# Interface variants of a minibinder against the Rho-GAP domain of yeast Rho-type GTPase-activating protein 1

The target is the Rho-GAP domain of Rho-type GTPase-activating protein 1 from Saccharomyces cerevisiae.

Target sequence: SSLVARCNYENNEIPMILSVCIDFIESDEENMRSEGIYRKSGSQLVIEEIEKQFSAWKVQQNTETPNILTEQDLNVVTGVLKRYLRKLPNPIFTFQIYEPLMRLVKSKKMMENLPFVGGKLSLEAKNSDTYMSSKSALKNILEDLPREHYRVLRVLSEHIEKVTRYSHWNRMTLYNLALVFAPGLIRDFSGEKDIIDMKERNYIVAFIFGNYKDIL

Starting binder sequence: MSPEDRRHVDDFARSIAPIAEEGARTGDKKKEIHDIYEAPNKWRRDMIAANGGRLTSYQLESIYDLFAALLIAAGAGASAAQLVQLIREWERRQ

Predicted structure:
């Protein structure tokens, strides 16, 4: 079901599957320090079983947080989270703003003018007029997101920032996490542009994750 | 995976190795990452042609996971052999 429909059904600001997965991951520093977090894959069969349990959970009949993830493998939990985002019929960024986002990256030459260095946006870039105008333009584009999409994007961005605080151990930079998440967040409606625009798509997700406090 | 798909995976692996070797030789990490991003355009066209003009969402999902792994590994200094190994591990799971 769509993100909006799911939030309305649950009467939650974001879908419970996302909040339960995030809470599981953040509850233990060993999860946050795990090398290759989000990049590594869990068992596909186990992920599918967990997805079925979340789908069967009667949210309106239960006030308690489900114990579906008790003692579960970290890579299964991150896999469930990633797959939920990838399976949304309208992605987090929506099909509507795909072209405005790609046009912004290309027209401002953001990848050339605001490069990531060592997995982070460079300090020289942050002192530029292009940086400020790009953030302003991006903020305007993202205001067109449905409320539920905006809320999930903000919660996810906060989670990603927390994960990057452990990058010394987990080896996942902001940019690396954007590489993993972008396919599940931005999709071309036709399916034709996803690989062609892969560089631009990965870039803008990293930019948003790294600047979400100014943009969301 | 069909024999035609395996041939295209072999071609992709052969295109990645020189990119990593040149990056190691020159130390130009930016160019290496750029070239890895450009390599999928050919492979995408070949895979689409081999599959009747369209890739399934499962195929796309699996391909995106491979590219993320390759880009992360290349950024961490992985050798050509290590990148090819990632492609072969991915292939075995298909």
């Amino acid at each position: 079901s769509s993100l909006v429909a799911r939030c309305n059904y649950e009467n939650n600001e974001i879908p419970m599957i996302l909040s339960v997965c995030i809470d599981f991951i953040e509850s233990d520093e060993e999860n946050m320090r795990s090398e290759g977090i989000y990049r590594k894959s869990g068992s596909q069969l186990v992920i599918e079983e967990i997805e079925k349990q979340f789908s069967a959970w009667k949210v309106q009949q239960n006030t308690e947080t489900p114990n579906i993830l008790t003692e579960q493998d970290l890579n299964v939990v991150t896999g469930v989270l990633k797959r939920y985002l990838r399976k949304l019929p309208n992605p987090i960024f929506t099909f509507q703003i795909y072209e405005p986002l790609m046009r912004l990256v290309k027209s401002k030459k953001m990848m050339e003018n605001l490069p990531f260095v060592g997995g982070k946006l460079s300090l020289e870039a942050k002192n530029s007029d292009t940086y400020m105008s790009s953030k302003s333009a991006l903020k305007n584009i993202l205001e067109d997101l449905p409320r539920e999409h905006y809320r999930v994007l903000r919660v996810l961005s906060e989670h990603i920032e927390k994960v990057t605080r452990y990058s010394h151990w987990n080896r996942m930079t902001l940019y690396n996490l954007a590489l993993v998440f972008a396919p599940g967040l931005i999709r071309d409606f036709s399916g034709e542009k996803d690989i062609i625009d892969m560089k631009e798509r990965n870039y803008i997700v990293a930019f948003i994750f790294g600047n979400y406090k100014d943009i969301l | 995976m069909s024999p035609e798909d395996r041939r295209h995976v072999d071609d992709f692996a052969r295109s990645i190795a020189p990119i990593a070797e040149e990056g190691a030789r020159t130390g130009d990490k930016k160019k290496e990452i750029h070239d890895i991003y450009e390599a999928p355009n050919k492979w995408r066209r070949d895979m689409i042609a081999a599959n009747g003009g369209r890739l399934t969402s499962y195929q796309l999902e699996s391909i995106y996971d491979l590219f993320a792994a390759l880009l992360i590994a290349a950024g961490a200094g992985a050798s050509a052999a290590q990148l090819v190994q990632l492609i072969r591990e991915w292939e075995r799971r298909q």

All structures and changes in binding described here are predictions, not measurements.

## Binder helices 2 and 3 against target I195 and L179

The first variant combines E38Q, R44Y and A68Y. In the starting design, binder E38 grazes target K199, binder R44 rests on target I195, and binder A68 sits against target L179 and V180. The variant ranks far lower than the start, which remains the incumbent. The calculation cannot place it reliably on the target, so its contacts are unknown. A tyrosine may be too large for the space around position 68, but the effects of the three edits cannot be separated.

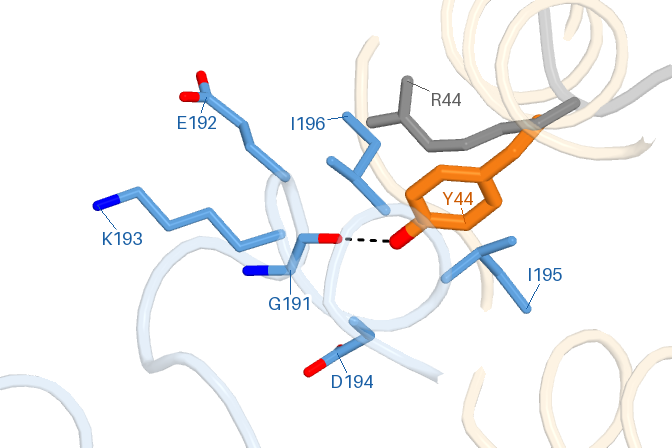
R44Y is shown near target G191 to I196, with the old side chain in gray, the new one in orange and target residues in blue. In every panel, a dashed line is a polar contact in that particular model; the text follows the consensus of the predictions, so the two can differ.

N41K changes a helix 2 asparagine that only brushes target I195 and I196. Computed binding goes up, and the variant becomes the incumbent. The lysine touches the same residues just as lightly, while binder F67 gains contact with target I195. A small adjustment of the neighboring packing may be responsible, since the lysine's own contacts do not explain the gain.

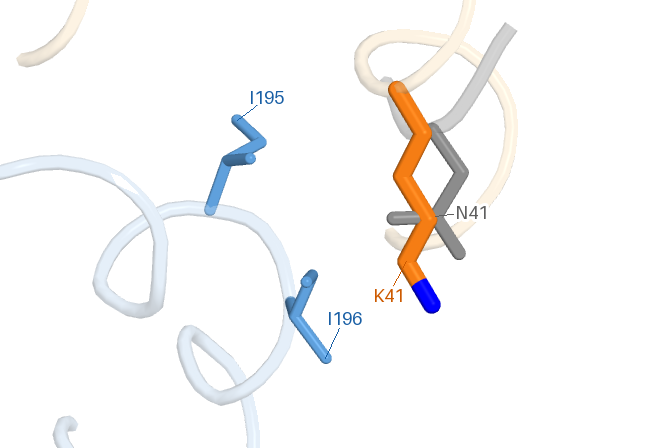
N41K is shown beside target I195 and I196.

R44N and I72H are tried together. Binder R44 lies on target I195 and hydrogen-bonds to the backbone of target G191, while binder I72 fits against target R39, N176 and L179. The pair scores far below the incumbent and is dropped. No dependable bound arrangement emerges. Replacing a branched hydrocarbon with a polar ring could spoil the fit at position 72, although the shorter side chain at 44 may also contribute.

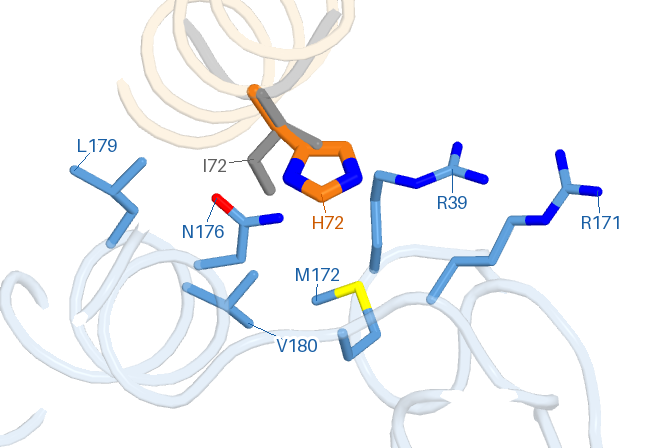
I72H is overlaid on the earlier design's pose, among target R39, M172, N176, L179 and V180.

## Binder helix 3 and target R39, R83 and R86

Y58D and E61G alter the first turns of helix 3, where binder Y58 makes glancing contact with target Q44 and R83, and binder E61 lies against target R86. The calculation favors this variant, and both edits are carried forward. Binder D58 forms a salt bridge with target R83, despite sitting near the like charge of target E48, and the glycine hardly reaches target R86. The new charge pair is a plausible source of the gain, but neither edit is tested alone.

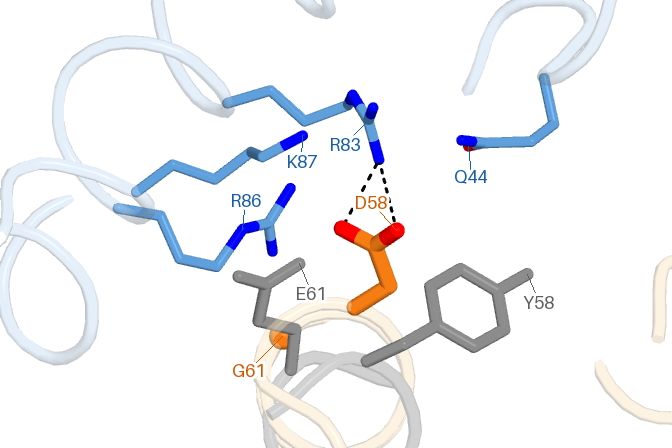
Y58D and E61G are shown with target Q44, R83, R86 and K87.

A69M lengthens a small side chain that rests against target R39. The variant ranks lower, so the alanine stays. Methionine meets the same arginine and finds no further partner, which suggests that its bulk and flexibility carry a cost without adding useful packing.

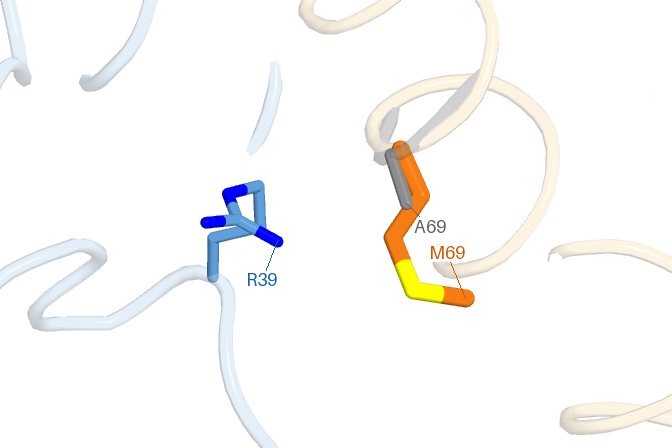
A69M is shown next to target R39.

G61I puts a branched side chain where the incumbent's glycine has only marginal contact with target R86. Computed binding goes down, and the edit is discarded. The isoleucine does settle against that arginine, and binder Y64 gains a hydrogen bond to the backbone of target I195. However, binder D58 loses its salt bridge to target R83, along with its proximity to target E48, and binder A68 loses target V180. Bulk at 61 may shift the helix enough to sacrifice contacts worth more than those it adds.

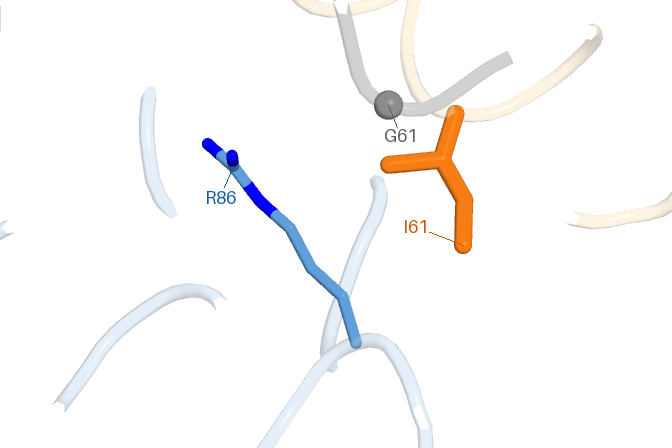
G61I is shown beside target R86.

## Target I195 to N202 and the R86 flank

R44L replaces the arginine that covers target I195 and hydrogen-bonds to the backbone of target G191. The variant ranks about level with the incumbent and is not adopted. Leucine keeps the contact with target I195 without the hydrogen bond, and binder K41 gains packing against target M198. Nonpolar contact therefore seems sufficient at position 44, which points suspicion toward the accompanying edits in the R44Y and R44N variants, without clearing tyrosine or asparagine.

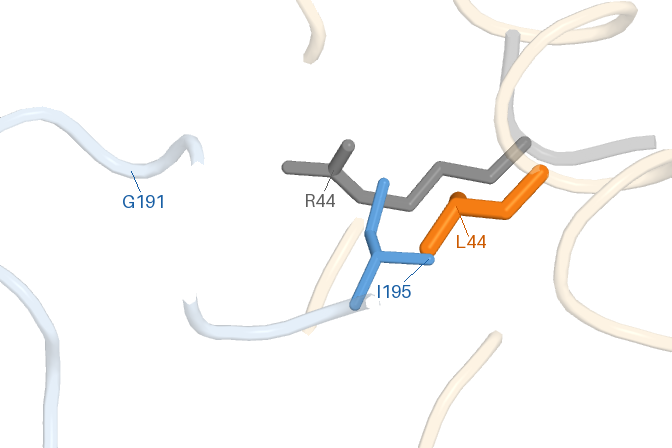
R44L is shown with target G191 and I195.

F67W enlarges an aromatic ring that lies across target I195 and M198. It is disfavored by the calculation, and the incumbent stands. Tryptophan retains only target M198, and binder Y64 loses its own contact with that methionine. Elsewhere, binder P40 reaches target M198, and binder R93 touches target S41 and hydrogen-bonds to its backbone. The larger ring probably disturbs the shared hydrophobic packing more than these additions can offset.

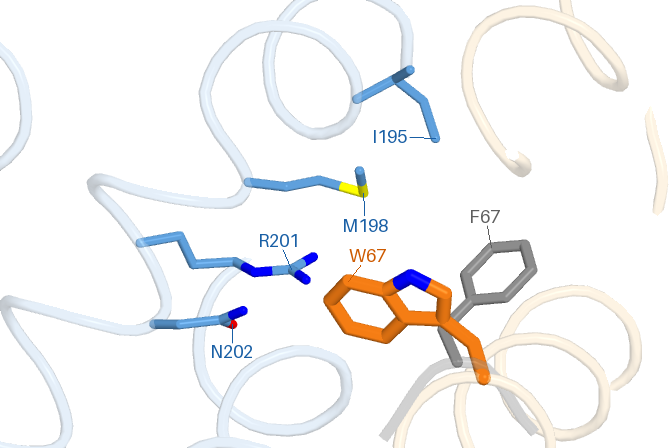
F67W is shown among target I195, M198, R201 and N202.

G61A adds a methyl group to the glycine at the fringe of target R86. Computed binding is essentially unchanged, and glycine is retained. Alanine also scarcely meets the arginine, while binder D58 is no longer close to target E48 but keeps its salt bridge. Taken with G61I, this suggests that position 61 tolerates a small residue that leaves the pairing with target R83 intact.

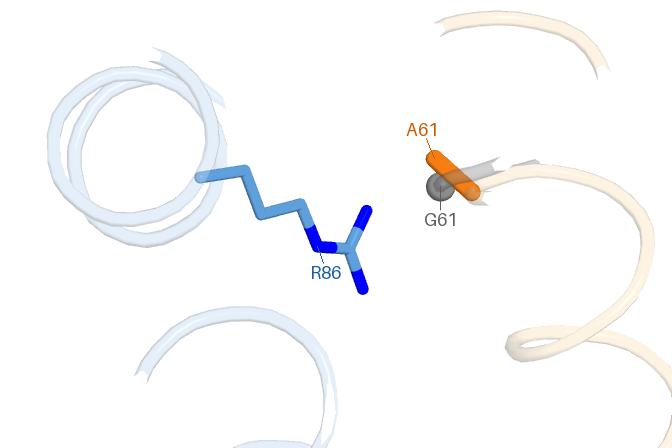
G61A is shown next to target R86.

Y37E and L71F come as a pair. Binder Y37 lies along target M198 and K199 and hydrogen-bonds to target N202, while binder L71 contacts target L179. The variant scores below the incumbent, and neither edit is kept. Glutamate forms a salt bridge with target K199 but gives up target M198 and N202, and phenylalanine touches target L179 and M198. A charge pair may be a poor substitute for the tyrosine's combined packing and hydrogen bonding, though crowding by the new ring is also possible.

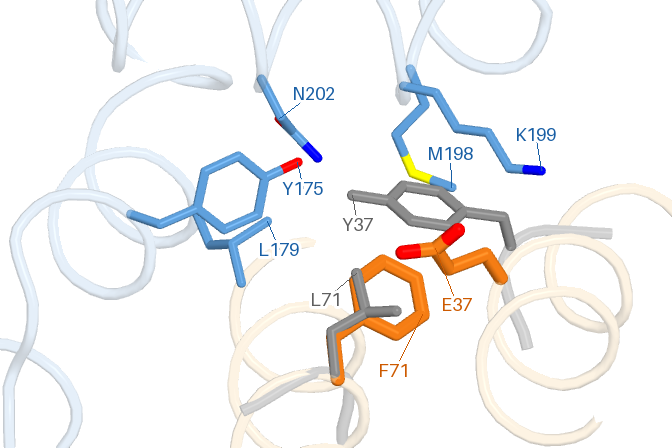
Y37E and L71F are shown with target Y175, L179, M198, K199 and N202.

P40Q replaces a proline within helix 2 that skims target I195 and M198. The variant ranks higher and takes over as the incumbent. Glutamine itself only grazes target M198, but its neighbors engage more closely: binder K41 hydrogen-bonds to the backbone of target I196, and binder K41 and R44 both reach target M198. Proline lacks the amide hydrogen used in helical hydrogen bonding, so its removal plausibly lets the helix present these side chains better.

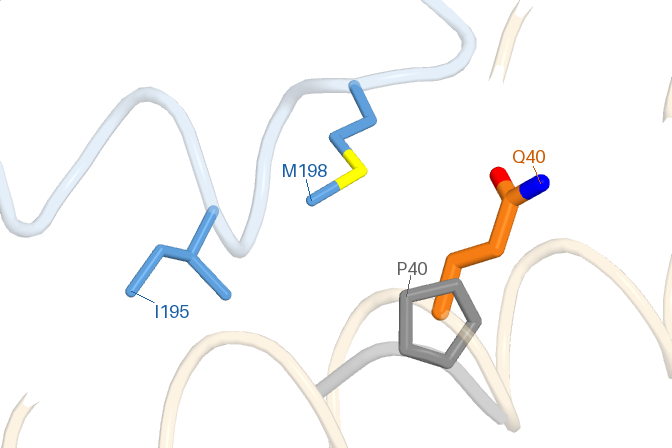
P40Q is shown near target I195 and M198.

Y37Q is combined with R93L. The tyrosine still contacts target M198, K199 and N202, whereas binder R93, on helix 4, only brushes target S41. Computed binding goes down, and both edits are set aside. Glutamine keeps the packing but not the hydrogen bond to target N202, and the leucine has no consistent partner on the target. Binder K41 loses its hydrogen bond and binder R44 and Y64 lose target M198, although binder D58 gains a salt bridge to target K87. Both variants lacking Y37 thus rank lower, which suggests a role for the tyrosine without isolating it.

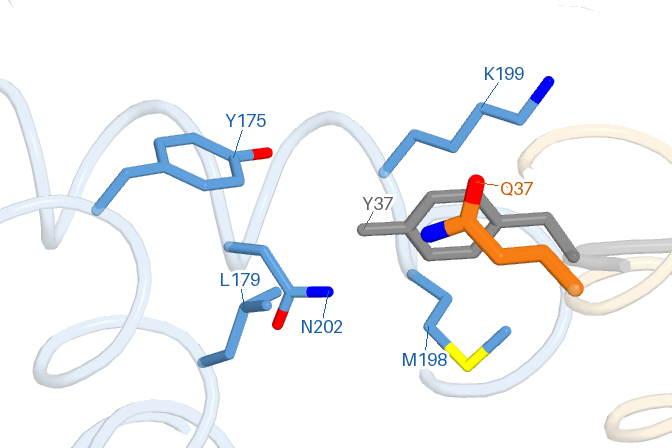
Y37Q is shown among target Y175, L179, M198, K199 and N202.

H34D, R44L and F67I are introduced together. In the incumbent, binder H34 hydrogen-bonds to target K199, binder R44 contacts target G191, I195 and M198, and binder F67 rests on target M198. The calculation favors the combination, and all three edits pass into the incumbent. Aspartate forms a salt bridge with target K199, leucine covers target I195, and isoleucine keeps target M198.

Contacts also shift along helix 3. Target R86 gains a hydrogen bond from the backbone of binder S57 and trades its salt bridge with binder D65 for one with binder D58, while binder Y64 loses target M198. Because R44L alone was neutral in an earlier incumbent, the charge at 34 or the smaller side chain at 67 may matter more, but no single edit can be credited.

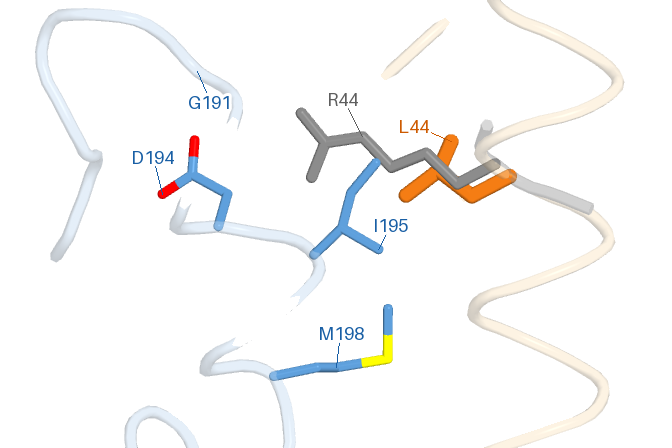
R44L is shown with target G191, D194, I195 and M198.

## Target M172 to P183 and the surrounding rim

Y64M and I72T change two residues on the contact face of helix 3. Binder Y64 sits on target P183, and binder I72 nestles among target R39, M172 and N176. The variant ranks far lower and is rejected. Methionine still meets target P183, but threonine loses target M172, and the salt bridge from binder D58 to target R86 disappears. These modest changes do not fully explain so large a drop. Both variants with a more polar residue at 72 fare very poorly, consistent with a need for hydrophobic surface there, though each carries a second edit.

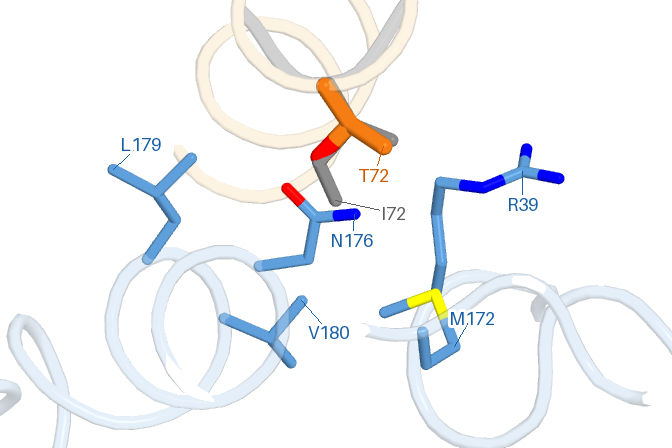
I72T is shown among target R39, M172, N176, L179 and V180.

D5E is paired with S57D. Binder D5, on helix 1, has no lasting contact with the target, while binder S57 hydrogen-bonds to target R86 through both backbone and side chain. The variant scores about the same as the incumbent, which stays in place. Neither new residue holds a target contact, and target R86 switches its salt bridge from binder D58 back to binder D65. The availability of another acidic partner may cushion the loss of the serine's hydrogen bonds.

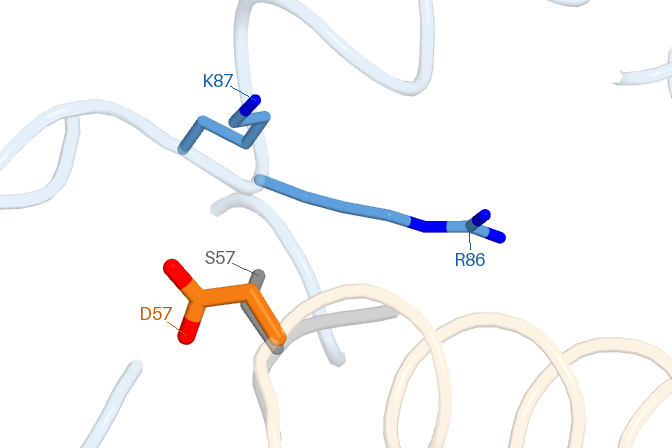
S57D is shown beside target R86 and K87.

A68M extends the alanine that fits against target L179 and V180. The edit is disfavored by the calculation and is not retained. Methionine keeps target L179 and reaches target P183 and N202, but leaves target V180. The backbone of binder S57 and the side chain of binder D58 lose their bonds to target R86, and binder D65 loses a salt bridge to target K82. A large residue here probably displaces helix 3, an interpretation that also fits the variant containing A68Y.

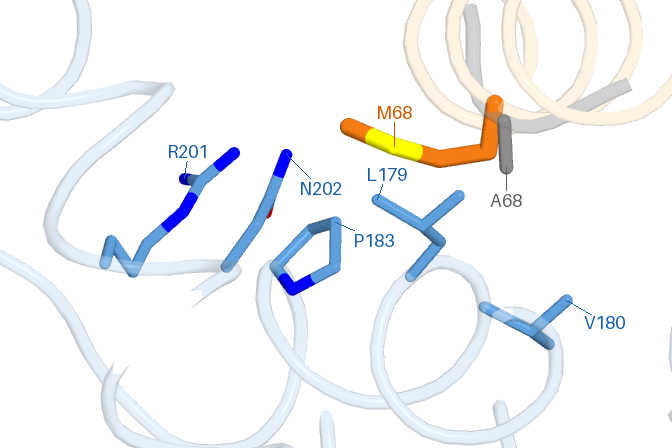
A68M is shown with target L179, V180, P183, R201 and N202.

R45V shortens a helix 2 side chain that leans on target I195. Computed binding holds roughly steady, and the arginine is kept. Valine touches the same isoleucine, suggesting that this contact depends on the hydrocarbon part of the side chain and has little need of its charge.

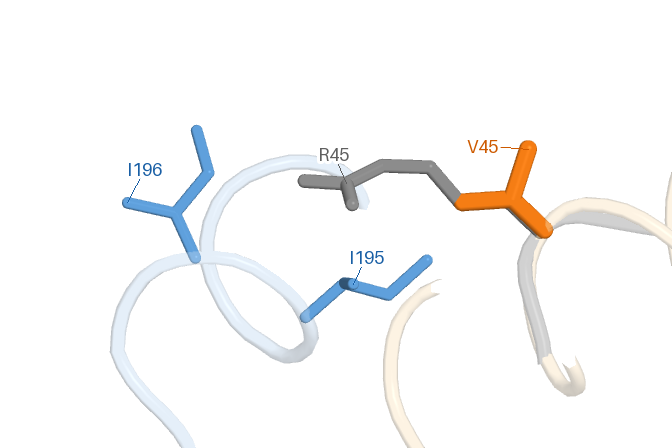
R45V is shown next to target I195 and I196.

## The whole interface

The best design overall carries H34D, P40Q, N41K, R44L, Y58D, E61G and F67I. It ranks far higher than the start, and its interface is predicted with confidence.

Final binder sequence: MSPEDRRHVDDFARSIAPIAEEGARTGDKKKEIDDIYEAQKKWLRDMIAANGGRLTSDQLGSIYDLIAALLIAAGAGASAAQLVQLIREWERRQ

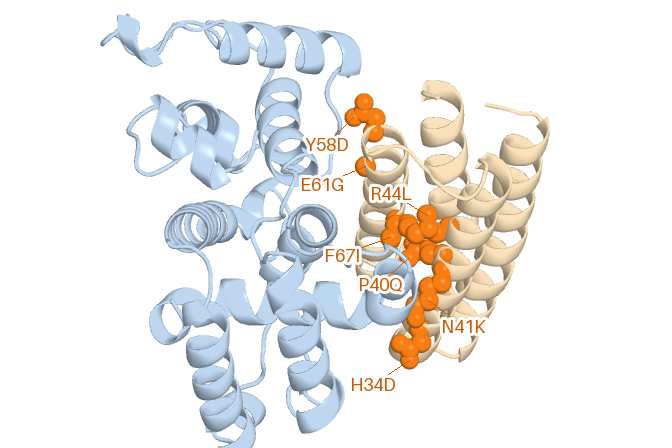
The final complex is shown with the target in pale blue, the binder in pale orange and the side chains that differ from the start as orange spheres.

The predictions favor a binder with a closely fitted hydrophobic center. On helix 3, this means an alanine at 68 against target L179 and V180, another at 69 against target R39, and aliphatic residues at 67, 71 and 72 against target M198, L179 and M172, respectively. A tyrosine at 64 covers target P183. On helix 2, the favored designs have a tyrosine at 37 that both packs and hydrogen-bonds to target N202, glutamine in place of proline at 40, and lysine at 41 along target I195, I196 and M198. At 44 and 45, either arginine or an aliphatic side chain serves to cover target I195.

Around this center, the predictions favor acidic residues facing the target's basic ones: binder D34 with target K199, binder D58 with target R83 and R86, and binder D65 with target K82. Position 61 does best as glycine or alanine. The calculations disfavor added bulk at 61, 67, 68 and 69, even where it creates new contacts. With less certainty, because the edits come in combinations, they also argue against replacing binder Y37 or Y64 and against a polar residue at 72.